# Mutating a nanobody against a cold shock protein

The starting design is a 125-residue nanobody that sits with its CDR3 loop across the strands and neighbouring loops of its target, a cold shock protein from Desulfobacterales. All structures and binding outcomes here come from computation, not from lab measurements.

Target sequence: MSNGIVKWFSESKGFGFIEHAGGGKDVFVHHSGINASGFKVLNEGDHVSFDIEDGPKGPSAANVTVI

Starting nanobody: DVQLVESGGGLVQPGGSLRLSCAASGRSISTDNMGWFRQAPGKEREFVVAISSGGKTIDAVSLEGRFTISRDNAKNTVYLQINSLRPEDTAVYYCASGRVDYLRALAYEEAYDYWGQGTLVTVSS

This is the structural model for those sequences.
């Protein structure tokens, strides 16, 4: 499990990027990876917890939860 | 309504070069981000290269810089220059247009609102 801050998210496009707390490249997030019990959108500056999964286009965030 | 029409595909020899065109209609592309994607038989569609409305470019690292995007706003057209062609470059090439304001997002299909029908490039083996 990782923590980060939402860098950019488009509600209309349903995806965005999370700045990893440990540094490195930003992590892609698709709205389907947002925790089902929360909103399916994120806002720039949200603090989140998430898991990193391998995806077809590289690592992506899963189980993203606003904390 | 916005339409994107790709052209310039065909059969080419390995090691050759090819320039694809994407003619836009329905609005000026000067305020759009433009991207190229490709889909080889039996594979997922993949990002090739994109150019922002401000002229910044991003390309797929795995393609080793062989693919260059340019735009000609006066002709409302975007181009893909493909150099050092290889058989694995055989694919349908798609042009796309969108307006998201985050450069890294242009590598993702979700960033684009309009898509062309594609043009087939076949590189002989």
């Amino acid at each position: 499990m990782s923590n980060g801050i939402v860098k950019w998210f488009s509600e209309s496009k349903g995806f965005g990027f999370i700045e990893h707390a440990g540094g490195g490249k930003d992590v892609f997030v698709h709205h389907s990876g947002i925790n089902a019990s929360g909103f399916k959108v994120l806002n720039e500056g949200d603090h989140v917890s998430f898991d990193i999964e391998d995806g077809p286009k590289g690592p992506s965030a899963a189980n993203v939860t606003v904390i | 309504d916005v339409q994107l029409v790709e052209s310039g595909g065909g059969l080419v020899q390995p090691g050759g070069s090819l320039r694809l065109s994407c003619a836009a209609s329905g609005r000026s592309i000067s305020t759009d981000n433009m991207g190229w994607f490709r889909q080889a038989p039996g594979k997922e569609r993949e990002f090739v290269v994109a150019i922002s409305s401000g002229g910044k470019t991003i390309d797929a690292v795995s393609l080793e810089g062989r693919f260059t995007i340019s735009r000609d706003n006066a002709k409302n057209t975007v181009y893909l220059q493909i150099n050092s062609l290889r058989p694995e470059d055989t694919a349908v090439y798609y042009c796309a247009s969108g307006r998201v304001d985050y450069l890294r997002a242009l590598a993702y299909e979700e960033a684009y609102d309009y898509w062309g029908q594609g043009t087939l490039v076949t590189v002989s083996s």

Numbering is sequential along each chain rather than following an antibody scheme.

The binder's Val100, Tyr102, Ala105, Tyr108 and Glu110 cover an aromatic patch formed by the target's Trp8, Phe15, Phe17 and Phe28. Around it, binder Asp101 hydrogen-bonds to target Trp8, binder Tyr102 and Arg104 engage target Asp26, and binder Asp113 forms a salt bridge with target Lys13.

Each step mutates the best design so far, the current lead, and is compared with it. Mutations always refer to the binder and lie in CDR3 unless noted.

## Step 1: E109Y

The predicted effect of E109Y on binding is about neutral. Glutamate and tyrosine alike only graze the target's Lys57, which probably explains why trading a charge for a ring matters so little. The starting design remains the lead.

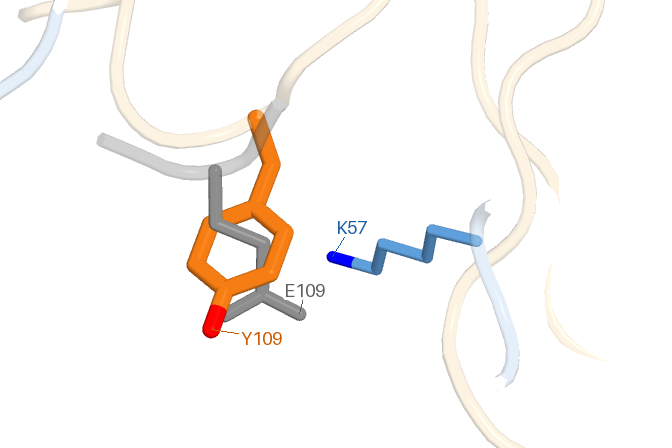
E109Y beside target Lys57, with the old side chain in gray, the new one in orange and target residues in blue. The close-ups each come from a single predicted structure, whose polar contacts are dashed; only those that persist from model to model count as bonds in the text.

## Step 2: Y102W

With Y102W installed, the nanobody is predicted to be a poorer binder. Tyrosine rests against the target's Lys7, Trp8 and Phe17 and hydrogen-bonds to its Asp26. The variant has no reliable pose, but tryptophan is bulkier and lacks the hydroxyl, so it may struggle to fit while reaching Asp26. Tyrosine stays.

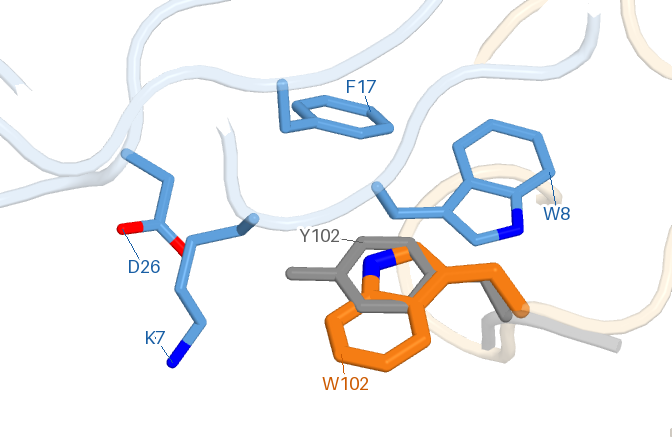
Y102W with target Lys7, Trp8, Phe17 and Asp26.

## Step 3: E110I

The expectation for E110I is stronger binding. Both side chains lie against the target's Phe15, so the partner is unchanged. The likely gain is that a hydrocarbon suits an aromatic face better than a carboxylate, which is costly to shield from water. This becomes the current lead.

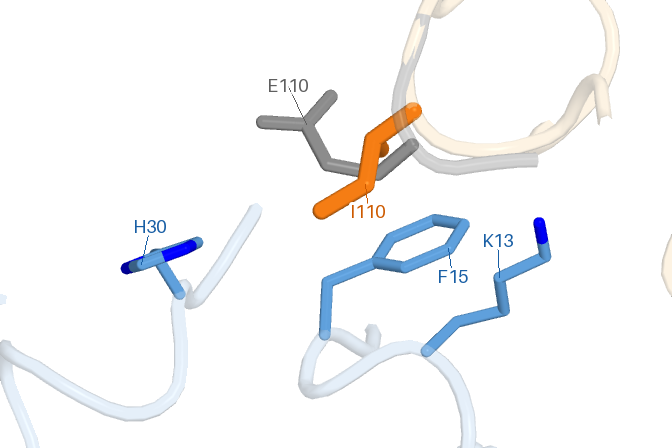
E110I with target Lys13, Phe15 and His30.

## Step 4: T31R/Y102Q/A107M

After T31R/Y102Q/A107M, the complex is predicted to form more readily. Position 31, in CDR1, makes no lasting target contact with either residue. Gln102 keeps tyrosine's contacts with target Trp8, Phe17 and Asp26, and adds a hydrogen bond to Trp8, plausibly because its amide can both donate and accept. Where Ala107 had no stable partner, Met107 lies against target Lys57 and hydrogen-bonds to it through the backbone.

The rest of the loop adjusts. Binder Val100 gains target Phe15, and binder Arg104 gains hydrogen bonds to the backbone of target Lys57 and Pro59. Binder Asp101 loses its bond to target Trp8, while binder Ala105 and Tyr108 leave target Trp8 and Phe17, respectively. No single mutation can take the credit, and all three carry forward.

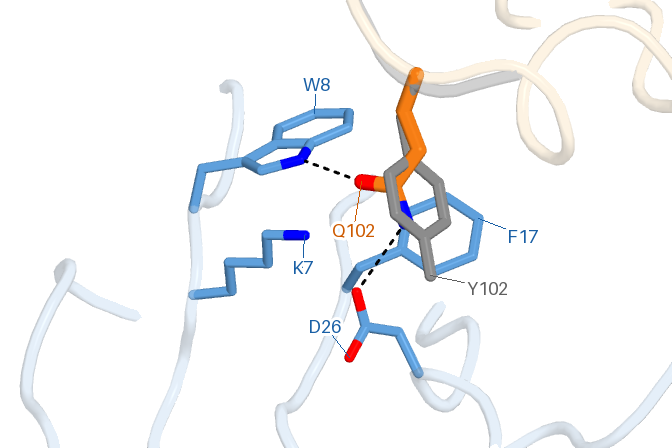
Y102Q with target Lys7, Trp8, Phe17 and Asp26, the old binder superimposed on the new pose.

## Step 5: V100L

Next comes V100L, which is predicted to hurt binding badly. Valine nestles against the target's Trp8, Lys13 and Phe15, whereas the leucine variant finds no convincing placement. Both are hydrophobic, so the trouble may be leucine's extra length or different branching. Valine stays.

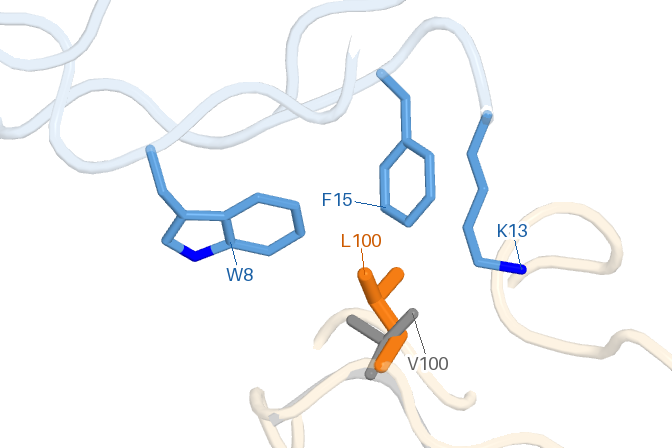
V100L overlaid on the earlier pose, with target Trp8, Lys13 and Phe15.

## Step 6: A105V/I110W

For A105V/I110W, modelled binding falls far below the current lead's. In the lead, Ala105 sits on target Phe15 and Phe17, and Ile110 also touches Phe15. Enlarging both could crowd these rings, but without a trustworthy pose or separate mutations, the cause is open. The pair is dropped.

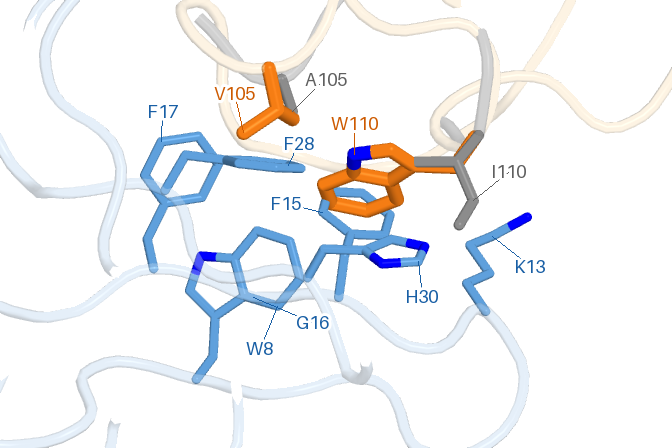
A105V/I110W overlaid on the earlier pose, with target Trp8, Phe15, Phe17 and neighbours.

## Step 7: D113P

Carrying D113P, the nanobody is expected to be a much weaker binder. Aspartate forms the salt bridge to target Lys13. Proline has no charge to offer and also constrains the backbone, and either effect might explain why no dependable pose emerges. The lead is unchanged.

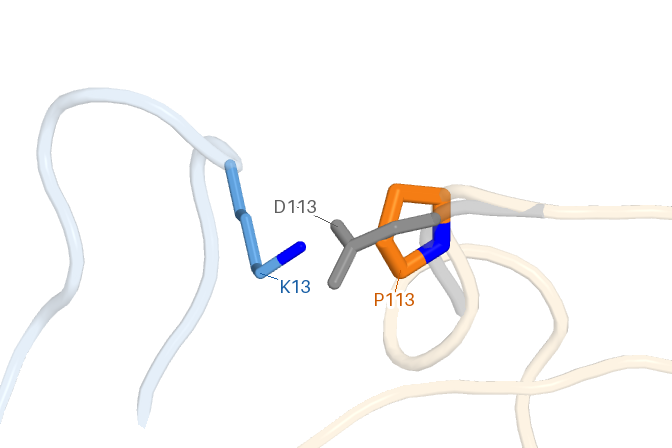
D113P overlaid on the earlier pose, with target Lys13.

## Step 8: I110L/Y112F

The prediction is that I110L/Y112F strengthens binding. Leucine takes over isoleucine's contact with target Phe15, and position 112 has no persistent target contact with or without its hydroxyl. The contacts don't explain the gain: leucine may fit the ring better, or phenylalanine may help the loop's shape. Both enter the current lead.

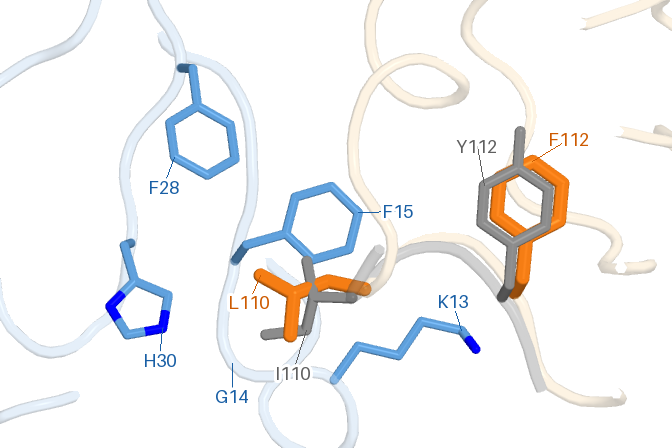
I110L/Y112F with target Phe15 and nearby Lys13, Gly14, Phe28 and His30.

## Step 9: A105L/M107E/Y108L

With A105L/M107E/Y108L, the complex is computed to form far less readily, and its pose is uncertain. Leucine adds bulk where Ala105 meets target Phe15 and Phe17. Glutamate replaces the methionine lying along target Lys57, and Tyr108 gives up the ring that meets target Phe28 and Lys57. Any of these could be responsible, and none is kept.

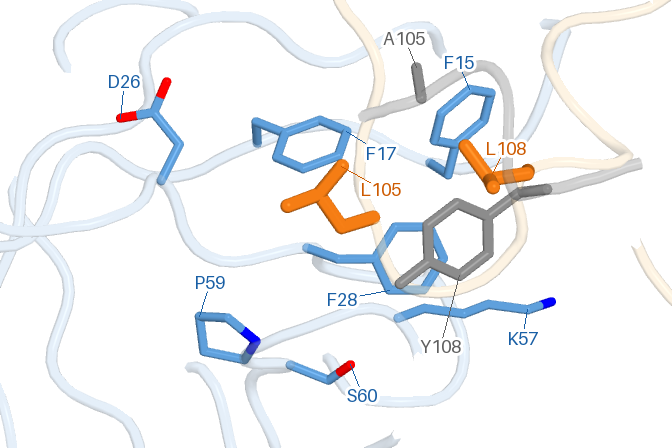
A105L and Y108L overlaid on the earlier pose, with target Phe15, Phe17, Phe28, Lys57 and neighbours.

## Step 10: V100A/Y108H/D113E

Consider V100A/Y108H/D113E, which is predicted to weaken binding sharply. No clear pose results. Alanine offers less surface to target Trp8, Lys13 and Phe15, and histidine is a smaller, more polar partner for target Phe28 and Lys57. Glutamate keeps the charge facing target Lys13 but lengthens its reach. The effects can't be separated, and the lead stands.

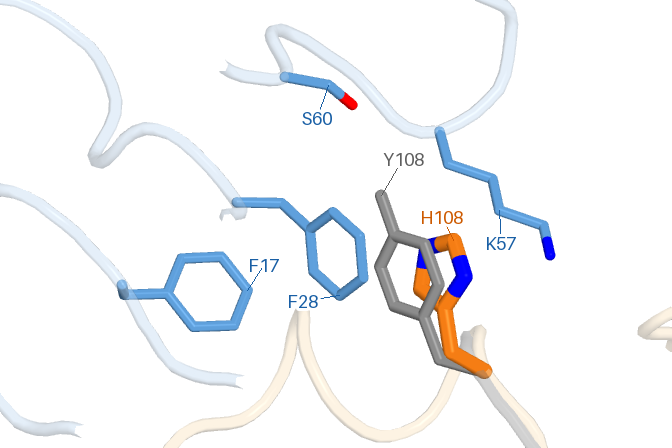
Y108H overlaid on the earlier pose, with target Phe17, Phe28, Lys57 and Ser60.

## Step 11: Q102H

Q102H lowers predicted binding relative to the current lead. Histidine still touches target Phe17 and hydrogen-bonds to target Asp26. It packs against target Trp8, as binder Ala105 now does, but loses glutamine's hydrogen bond to that residue. The flexible amide seems better able to link both polar partners, and glutamine stays.

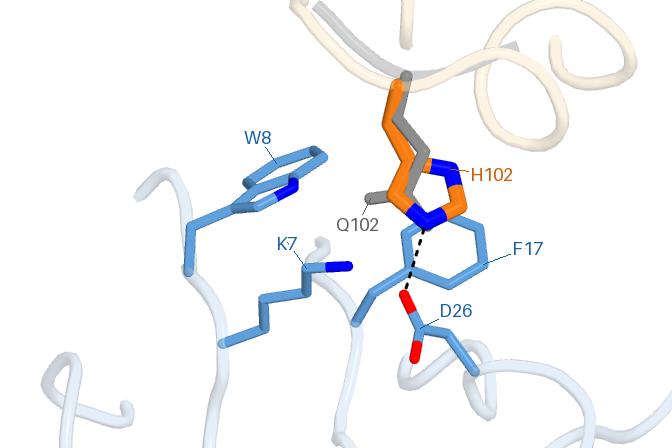
Q102H with target Lys7, Trp8, Phe17 and Asp26.

## Step 12: V100I/L110Q

With V100I/L110Q in place, the design is modelled as a far poorer binder, with no settled pose. Isoleucine adds a carbon where valine meets target Trp8, Lys13 and Phe15, while glutamine puts a polar group where leucine covers Phe15. Crowding, lost hydrophobic contact or both could be at work. Neither is retained.

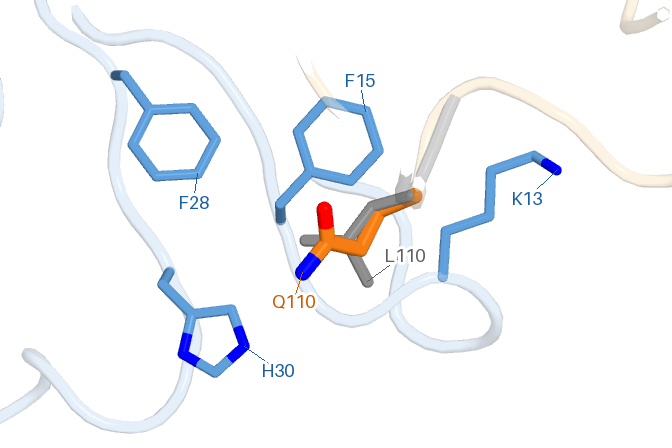
L110Q overlaid on the earlier pose, with target Lys13, Phe15, Phe28 and His30.

## Step 13: R104L

R104L is expected to weaken binding greatly. Arginine lies against the target's Phe17, Gly58 and Pro59 and hydrogen-bonds to the backbone of its Asp26, Lys57 and Pro59. Leucine, whose side chain cannot donate hydrogen bonds, keeps only Phe17.

Binder Gln102 also loses its bonds to target Trp8 and Asp26, and binder Val100 leaves target Phe15. New packing of binder Gln102 on target Trp8 and binder Tyr108 on target Phe17 doesn't compensate. Arginine appears to anchor the loop, and it stays.

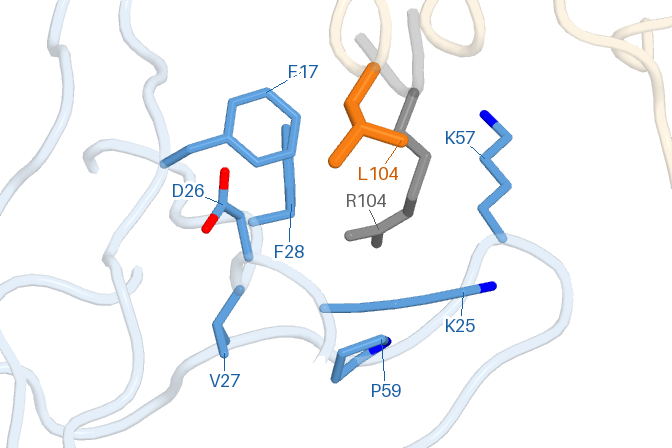
R104L with target Phe17, Asp26, Lys57, Pro59 and neighbours.

## Step 14: L110V

Following L110V, the complex is predicted to form much less readily. Valine still touches target Phe15, so the contacts alone don't account for the drop. Being a carbon smaller than leucine or isoleucine, it may cover the ring less well. Leucine is kept.

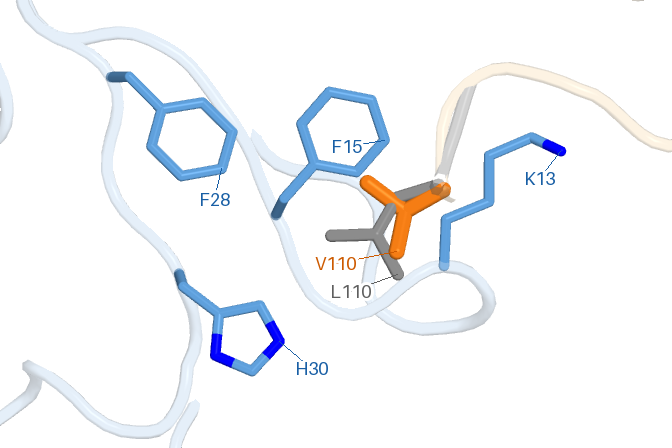
L110V with target Lys13, Phe15, Phe28 and His30.

## Step 15: M107Y/D113Y

Now take M107Y/D113Y, which is computed to harm binding severely and gives no credible pose. A rigid ring replaces the flexible methionine beside target Lys57, and another removes the charge paired with target Lys13. The lost salt bridge would fit with D113P, although this pair doesn't isolate it. Both are discarded.

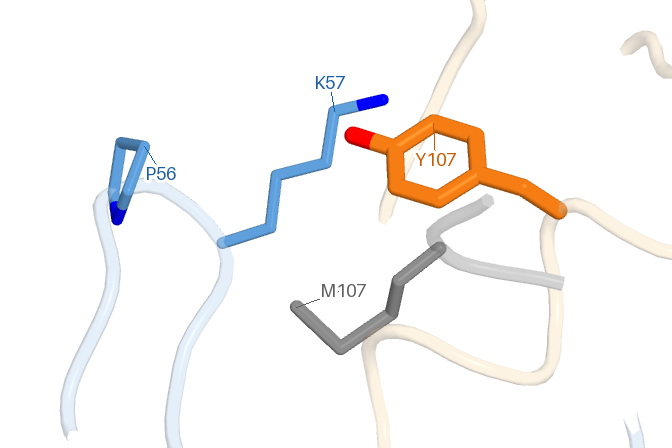
M107Y with target Pro56 and Lys57.

## Step 16: V100F/L110Q

For V100F/L110Q, predicted binding is far below the current lead's, and the pose is unresolved. Phenylalanine may be too large for valine's place against target Trp8, Lys13 and Phe15. However, glutamine again replaces the leucine on Phe15, and it could explain both this result and step 12. The lead holds.

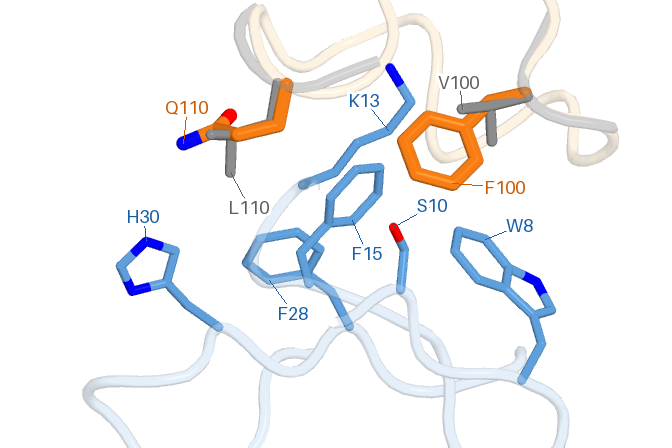
V100F/L110Q overlaid on the earlier pose, with target Trp8, Lys13, Phe15 and neighbours.

## Step 17: Q102F/L110Y

With Q102F/L110Y installed, the nanobody is predicted to bind much more weakly. Phe102 rests on target Lys7, Trp8 and Phe17 but gives up glutamine's hydrogen bonds to Trp8 and Asp26. Tyr110 reaches beyond target Phe15 to Phe28 and His30.

Binder Asp101, Ala105 and Tyr108 regain the contacts they lost in step 4. Meanwhile, binder Val100 leaves target Phe15, binder Ala105 leaves target Phe17, and binder Arg104 loses its bond to the backbone of target Pro59. Extra aromatic packing seems not to repay the lost hydrogen bonds, though neither mutation is isolated. Both are dropped.

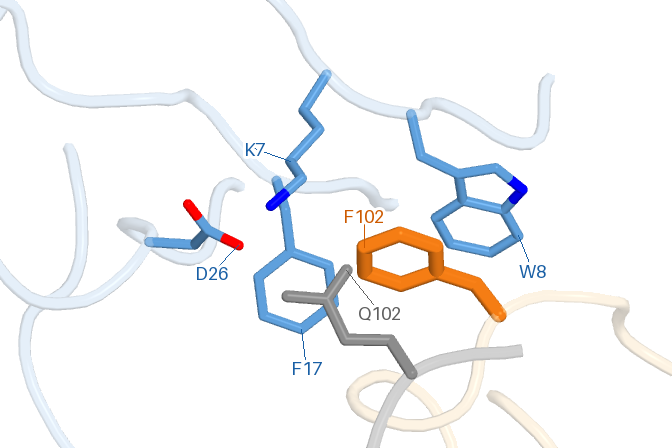
Q102F with target Lys7, Trp8, Phe17 and Asp26.

## The final design

The best design is the one from step 8, which differs from the start by T31R/Y102Q/A107M/E110L/Y112F. It is predicted to bind far better than the starting nanobody, with a confidently modelled interface.

Final nanobody: DVQLVESGGGLVQPGGSLRLSCAASGRSISRDNMGWFRQAPGKEREFVVAISSGGKTIDAVSLEGRFTISRDNAKNTVYLQINSLRPEDTAVYYCASGRVDQLRALMYELAFDYWGQGTLVTVSS

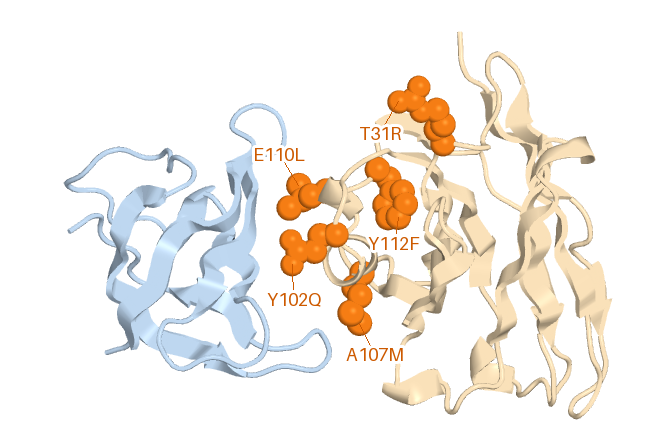
The final complex, with the target in pale blue, the binder in pale orange and side chains that differ from the start as orange spheres.

## What this target wants from a binder

The predictions favor closely fitted hydrophobic side chains over the target's aromatic patch. In the binder, that means valine at 100 against target Trp8, Lys13 and Phe15, and leucine or isoleucine at 110 on Phe15. They also favor keeping binder Ala105 on target Phe15 and Phe17, and binder Tyr108 on target Phe28 and Lys57, though these two were only changed alongside other positions.

Around the patch, they favor specific polar partners: glutamine at 102 linking target Trp8 and Asp26, arginine at 104 holding the target backbone at Asp26, Lys57 and Pro59, and aspartate at 113 facing target Lys13. Methionine at 107 adds contact with target Lys57, although its own contribution is untested.

The clearest things to avoid, by these predictions, are leucine at 100 or 104, tryptophan or histidine at 102, glutamate or valine at 110, and proline at 113. An aromatic target surface does not simply call for bigger or greasier side chains: a single carbon, or a lost hydrogen bond, can go with a marked fall in predicted binding.